# Reading a nanobody interface, one mutation at a time

Our target is a C-type lysozyme inhibitor domain-containing protein from a Rhodobacterales bacterium.

Target sequence: MLKIKISLIFFLFHLSNVVVADEHSLSTTFSCDVLRHVQVLRTVITEFDKFKFEVIVKKENIVLTDRYFYGSSNLEYLNKESENNWLASDGTNRFKLNKNYLYISRLDSVGVKSISAFCKIKKFE

Starting nanobody, numbered sequentially along the chain: QVQLQESGGGLVQAGGSLRLSCAASGSILFINAWTWYRQAPGKQREWVATMTSSGSTKYASSVEGRFTLSRDNAKNTVYLQMNSLKPEDTAVYYCNLQYGWAGYWGQGTQVTVSS

Computed backbone of the complex, before any changes:
Amino acid sequence: MLKIKISLIFFLFHLSNVVVADEHSLSTTFSCDVLRHVQVLRTVITEFDKFKFEVIVKKENIVLTDRYFYGSSNLEYLNKESENNWLASDGTNRFKLNKNYLYISRLDSVGVKSISAFCKIKKFE
Amino acid sequence: QVQLQESGGGLVQAGGSLRLSCAASGSILFINAWTWYRQAPGKQREWVATMTSSGSTKYASSVEGRFTLSRDNAKNTVYLQMNSLKPEDTAVYYCNLQYGWAGYWGQGTQVTVSS
């Protein structure tokens, strides 16, 4: 696939700003399908049913909008900006999205939770 | 937000019984687990018992056979029935609720078992 500097290529090929619109995107929404969701509390292990949820990747942070994540839904980036590779945290939660694969974990004083999911781009905004 | 209120603590003689309650308020859609912890003065917080969303229970070996978890789903409340209490059960008892992706703690309730 041709790697394009959106504003310049749009100008060179068609004299329009379709490519510039992509560079001005403030956020990308992903639709994620849970592959596995596990909770470990001491020796008690639970695997939960799969569900779908959205992830919004913004310039400054990552937002988990589903009510399931209420209270743990605003994660700050840990890495320098890199294509299709987002690492974020709020100190307790760790979020890693690389290409289409998402891993979220939470370690608190009572146990560990994890989600793995497959994510596709739903929209740019 | 979910808020938790523990109750039912107090002073009891060895061999006695108490029932602790932990009531959750707010919108309760994603109860993943109820857990009781306890902390005695100068000691680390100790796991006591866990009930999963399906109602499965597990107990610390120090309390198994003496303590029983139960719940009332209509009241969003878990109970810890504590029988055959010993002085070493003296602690502040804390309720934890795993609600969706997050965990919430109550303020604790004192249990004192005298000999």

Every structure and binding outcome here was computed, not measured.

## 1. T50I

We began in the binder's CDR2, and by the model's reckoning T50I made a stronger binder than the starting design. Threonine had rested against the target's Val44, while isoleucine reached both Val44 and Leu41. Nearby, the binder's Lys58 gained hydrogen bonds to the target's Thr43 and Arg42 backbone, although its Gln98 let go of Leu41. Trading a hydroxyl for more hydrocarbon probably suited this greasy patch. This variant became the parent, the design on which further mutations were made.

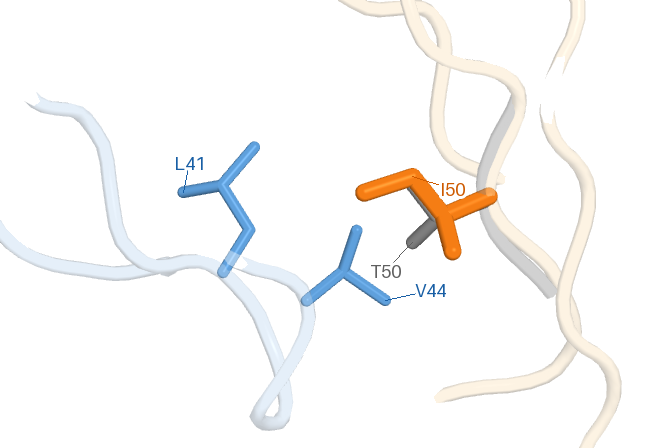
T50I beside the target's Leu41 and Val44, with the old side chain in gray, the new one in orange and target residues in blue. In every panel, a dashed line is a polar contact in that particular model; the discussion ignores those that don't recur across predictions.

## 2. G100P

Relative to the parent, G100P in CDR3 seemed to strongly disfavor complex formation. Glycine's backbone had formed a hydrogen bond with the target's Lys113, but with proline the model could not place the binder reliably. Proline adds bulk and restricts the backbone, and either might have disturbed the loop. We kept the parent.

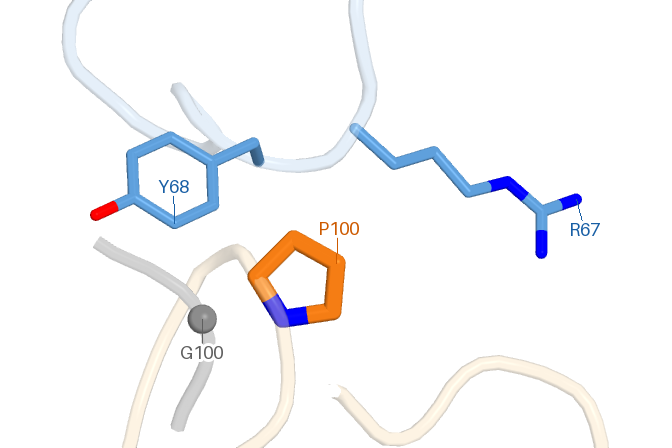
G100P with the target's Arg67 and Tyr68.

## 3. F30L

Next came F30L in CDR1, and predicted binding deteriorated sharply. Phenylalanine had lain against the target's Arg67 and Tyr68, whereas leucine reached only Arg67. The binder also lost Lys58's hydrogen bonds and Asn96's contact with the target's Val110. Notice that leucine is hydrophobic too, so the ring's broad, flat face may have been what mattered.

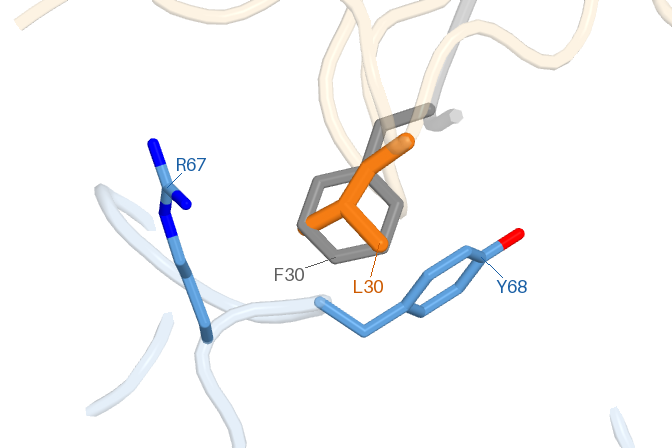
F30L with the target's Arg67 and Tyr68.

## 4. N96R

The model judged the CDR3 mutation N96R a much weaker binder than the parent. Asparagine had sat against the target's Val110, and arginine instead formed a salt bridge with its Asp108. That sounds attractive, but the binder moved on the target. Its Trp47 and Ile50 changed partners, and its Phe30 left the target's Arg67. Accommodating the long side chain apparently cost more than the charge pair returned.

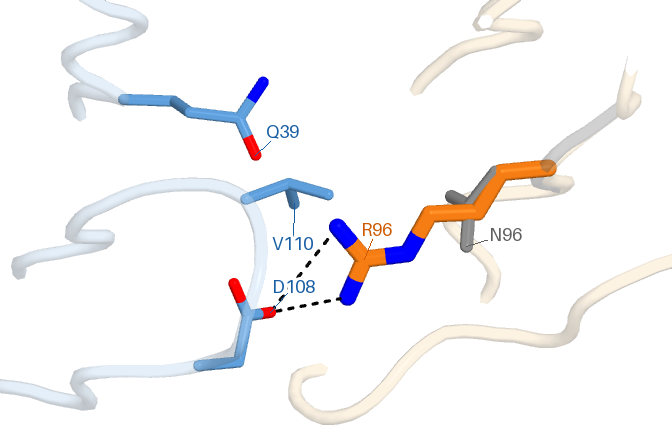
N96R with the target's Gln39, Asp108 and Val110, the old binder overlaid on the new pose.

## 5. G100F

In the prediction, G100F worked heavily against complex formation. This CDR3 position kept its backbone hydrogen bond to the target's Lys113, and the new ring settled against Arg67 and Tyr68. But those were the partners of the binder's Phe30, which lost both. The ring seems to have displaced an existing interaction, suggesting little spare room here.

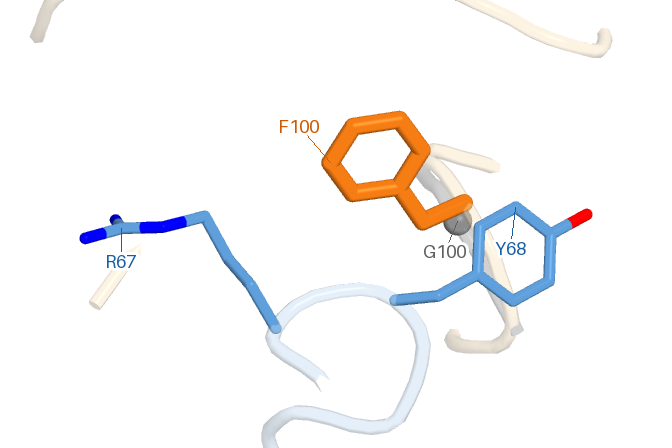
G100F with the target's Arg67 and Tyr68.

## 6. Y104N

With Y104N, also in CDR3, predicted binding fell far below the parent's. Tyrosine had made a hydrogen bond to the backbone of the target's Tyr70, while the asparagine variant yielded no trustworthy complex. Asparagine can form hydrogen bonds, but it may have been too short to supply this one.

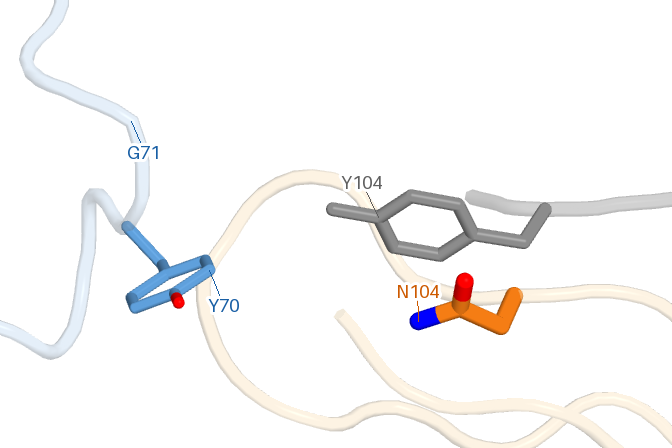
Y104N with the target's Tyr70 and Gly71.

## 7. N32S

Back in CDR1, N32S came out of the model as a far weaker binder. Asparagine had touched the target's Phe48 and hydrogen-bonded to its Tyr68, and serine kept only the Phe48 contact. Although the binder's Trp47 and Gln98 found new partners, its Phe30 lost Tyr68 and its Ile50 lost the target's Leu41. The amide's reach probably helped hold the loop in register.

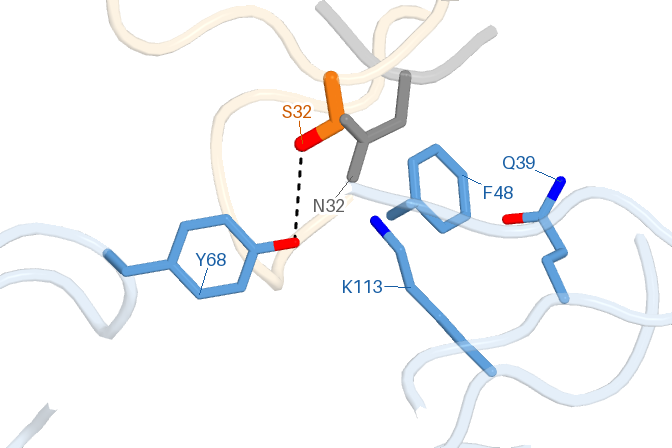
N32S with the target's Gln39, Phe48, Tyr68 and Lys113.

## 8. T35Y

Compared with the parent, T35Y in CDR1 appeared to hinder complex formation severely. Threonine had only grazed the target's Leu41. Tyrosine pressed against it and hydrogen-bonded to the target's Gln39 and Thr46, but the binder was repositioned. Its Ile50 lost Leu41, and its Trp47 and Lys58 lost contacts with the target's Arg42. The ring was probably too large for the original fit.

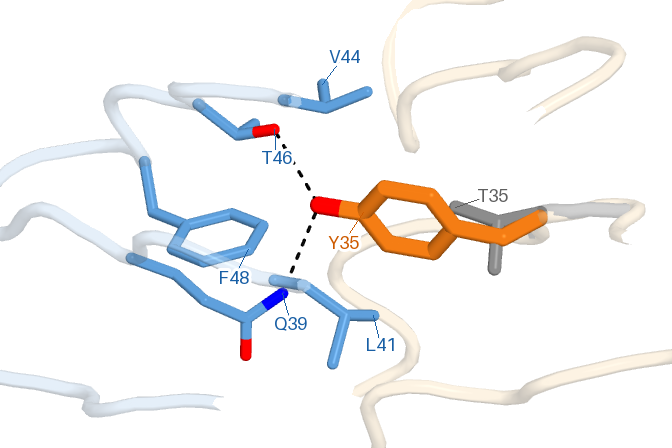
T35Y with the target's Gln39, Leu41, Val44, Thr46 and Phe48, the old binder overlaid on the new pose.

## 9. N32Y

Then came N32Y, and modelled binding dropped steeply. In CDR1, tyrosine leaned on the target's Phe48 and Tyr68 but lacked asparagine's hydrogen bond to Tyr68, and the binder's Phe30 again lost that residue. Put this beside serine: a smaller and a larger side chain both gave up the same bond, which points to asparagine's particular geometry.

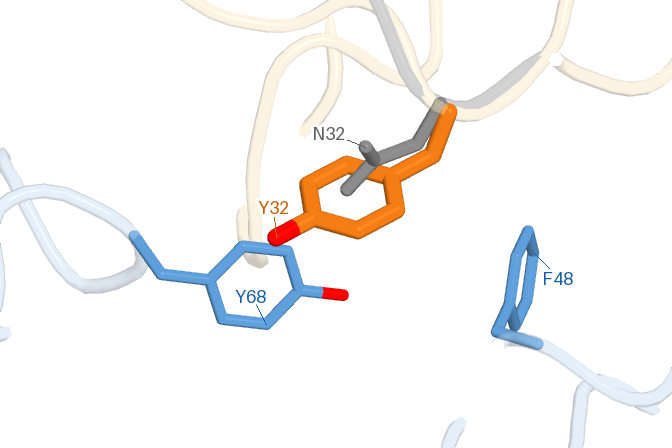
N32Y with the target's Phe48 and Tyr68.

## 10. N96S

By the model's estimate, N96S bound much more weakly than the parent. Asparagine in CDR3 had met the target's Val110, but with serine no dependable binding arrangement emerged, so contacts cannot tell us why. Together with arginine, this hinted that the site suited a medium-sized side chain.

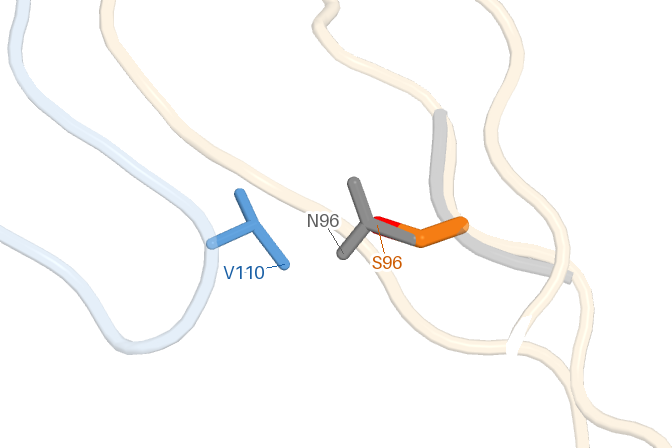
N96S with the target's Val110, the variant overlaid on the earlier design's pose.

## 11. W101V

W101V was predicted to disfavor the complex greatly. Consider what this CDR3 tryptophan had been doing. It nestled among the target's His37, Tyr68, Phe69, Ile104, Ser105, Arg106, Lys113, Ser114 and Ile115. It hydrogen-bonded to the target's Asn93, and its backbone bonded to Lys113 and to the backbone of Tyr68. With valine, the binder's placement became uncertain, presumably because so small a side chain could not fill that pocket.

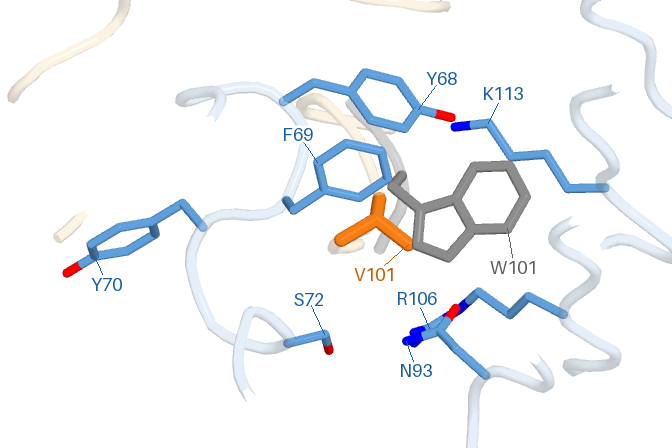
W101V with the target's Tyr68, Phe69, Tyr70, Ser72, Asn93, Arg106 and Lys113.

## 12. Y104M

For Y104M in CDR3, computed binding again worsened markedly. Tyrosine's hydrogen bond to the target's Tyr70 backbone vanished, and methionine found no consistent partner. Across the interface, the binder's Trp47 moved from the target's Arg42 to Val44, and its Ile50 lost Leu41. A long, flexible, nonpolar chain was apparently no substitute.

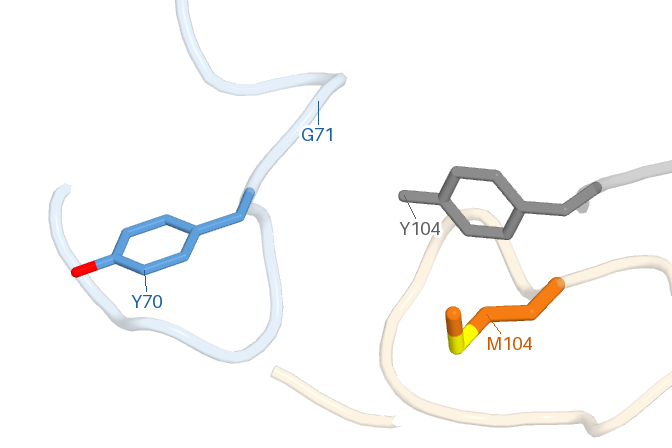
Y104M with the target's Tyr70 and Gly71.

## 13. Q98H

The model rated the Q98H variant far weaker than the parent. This CDR3 glutamine had lain against the target's Lys113 and hydrogen-bonded to it. With histidine, the model could not settle on a complex. Perhaps a stiff ring could not position an acceptor as the flexible amide had, but that remains a guess.

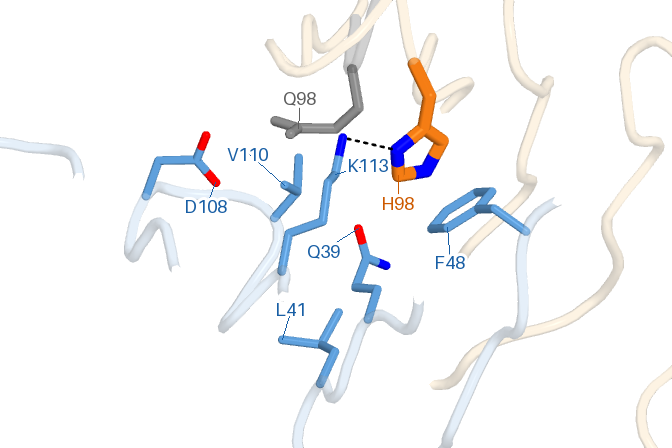
Q98H with the target's Gln39, Leu41, Phe48, Asp108, Val110 and Lys113.

## 14. G100T

G100T likewise seemed to impair complex formation badly. Where glycine's backbone had bonded to the target's Lys113, threonine left no convincing docked structure. Proline, phenylalanine and threonine differ widely, yet all fared poorly. The simplest inference is that this stretch of CDR3 needed glycine's small size or backbone freedom.

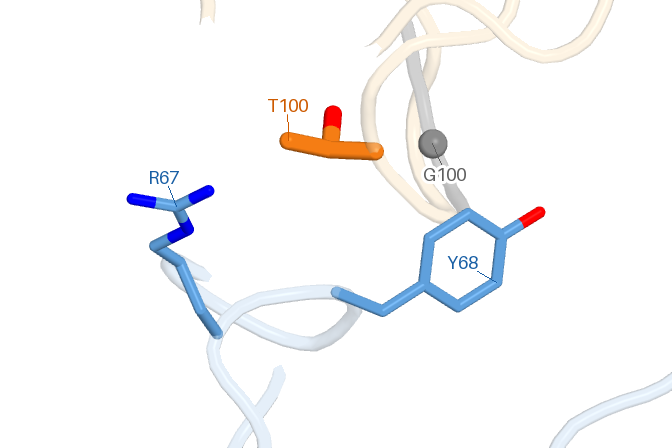
G100T with the target's Arg67 and Tyr68.

## 15. Y104F

With Y104F, predicted binding declined by a wide margin. This CDR3 mutation was a clean test, since it removed only the hydroxyl. The bond to the target's Tyr70 backbone disappeared, and the ring held no stable contact. A new hydrogen bond from the binder's Tyr99 to the target's Arg67 did not compensate. Taken with asparagine and methionine, this suggested that both the hydroxyl and its reach mattered.

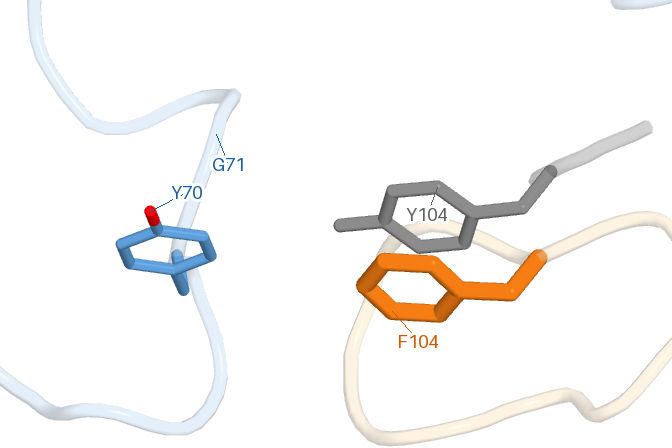
Y104F with the target's Tyr70 and Gly71.

## 16. T35I

By the model's reckoning, T35I was about as good a binder as the parent. In CDR1, threonine's faint brush with the target's Leu41 gave way to an isoleucine contact with its Val110. Unlike tyrosine, this compact, branched side chain seemed to fit without upsetting its neighbors. With no clear gain, we kept threonine.

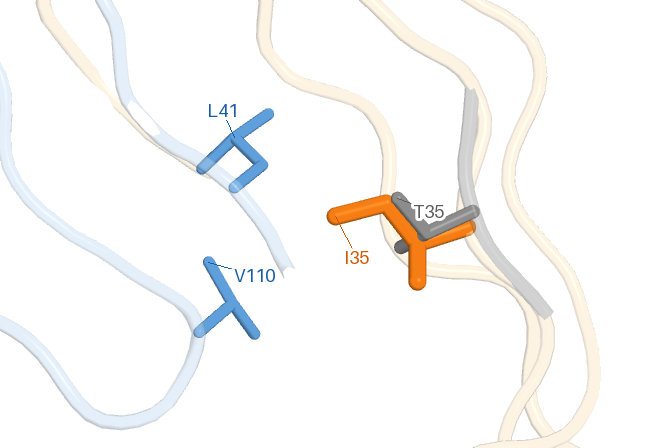
T35I with the target's Leu41 and Val110.

## 17. A33H

Relative to the parent, A33H in CDR1 appeared highly unfavorable to complex formation. Alanine had just skimmed the target's Gln39 and Leu41. Histidine reached its Phe48, while the binder's Lys58 lost its bond to the target's Arg42 backbone. Crowding is plausible, though these contacts hardly explain so large a penalty.

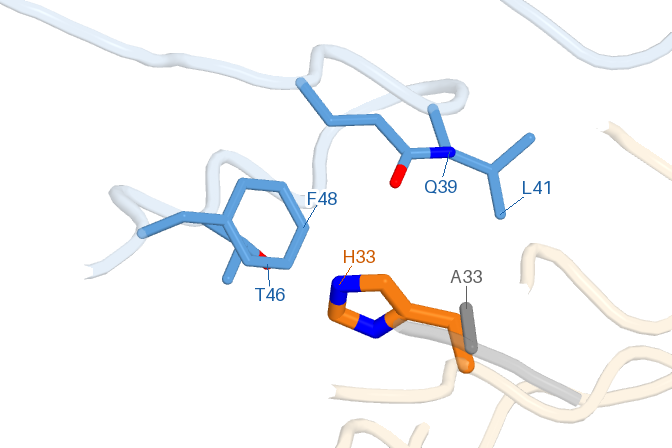
A33H with the target's Gln39, Leu41, Thr46 and Phe48.

## 18. F30D

F30D followed, and modelled binding suffered heavily. You might expect an aspartate in CDR1 to pair with the target's Arg67, but it scarcely reached it and formed no salt bridge. Phenylalanine's snug fit against Arg67 and Tyr68 was gone. As with leucine, the missing aromatic surface was the likely cause.

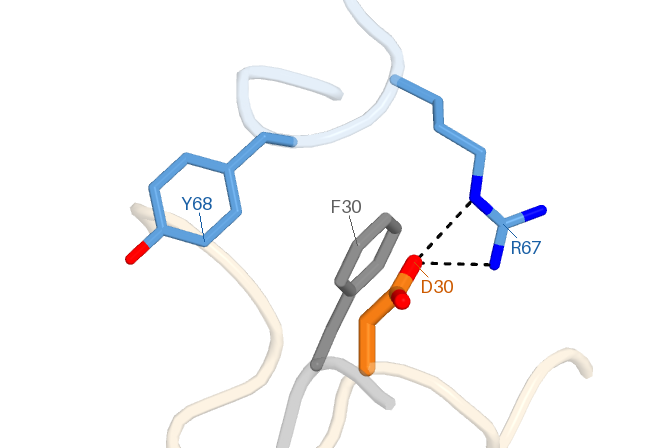
F30D with the target's Arg67 and Tyr68.

## 19. I50L

The model made the CDR2 mutation I50L a stronger binder than the parent. Leucine touched the same target residues as isoleucine, Leu41 and Val44, while the backbone of the binder's Ala102 gained a hydrogen bond to the target's Lys113. Moving the branch outward may have seated the binder better, although the contacts do not show how. We carried leucine forward.

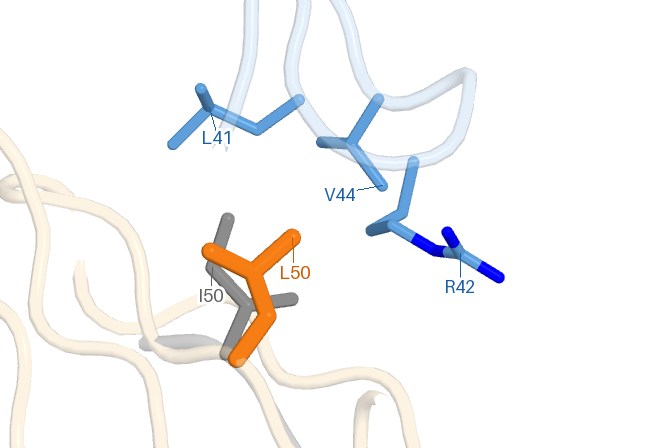
I50L with the target's Leu41, Arg42 and Val44.

## What this target wants from a binder

The best design differed from the start only by T50L, reached through isoleucine. It was predicted to bind far better, with a confidently modelled interface.

Its sequence: QVQLQESGGGLVQAGGSLRLSCAASGSILFINAWTWYRQAPGKQREWVALMTSSGSTKYASSVEGRFTLSRDNAKNTVYLQMNSLKPEDTAVYYCNLQYGWAGYWGQGTQVTVSS

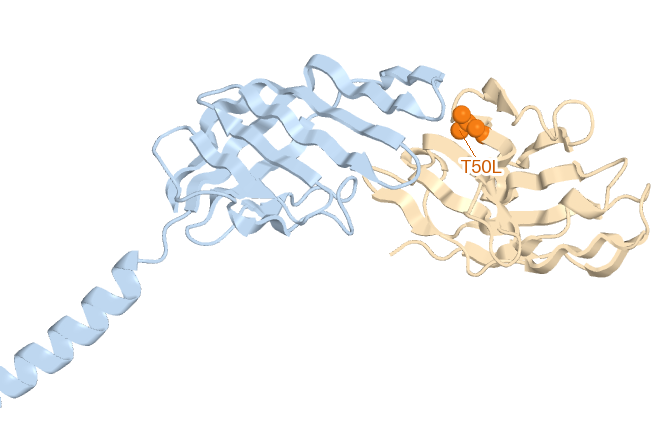
The final complex, with the target in pale blue, the binder in pale orange and the changed side chain as orange spheres.

So what did the predictions favor? In the binder's CDR3, they favored Trp101 as the anchor, filling the pocket around the target's Tyr68, Arg106 and Lys113. Beside it, Gln98 and the backbones of Gly100 and Ala102 hydrogen-bonded to that lysine. They also favored Tyr104 with its hydroxyl, though its bond to the target's Tyr70 was not a firm feature of the final model.

In CDR1, they favored aromatic Phe30 against the target's Arg67 and Tyr68, with Asn32's amide bonding to Tyr68. In CDR2, they favored a branched hydrophobic residue at 50, with leucine the best tried, against the target's Leu41 and Val44. The binder's Asn96 was preferred beside the target's Val110, where framework residues Tyr37 and Trp105 also rested.

Finally, the predictions argued against replacing the binder's Gly100, shrinking its aromatic residues, or putting bulky rings at 32, 33 or 35. A new contact, even a salt bridge, did not improve predicted binding when it came at the expense of the existing fit.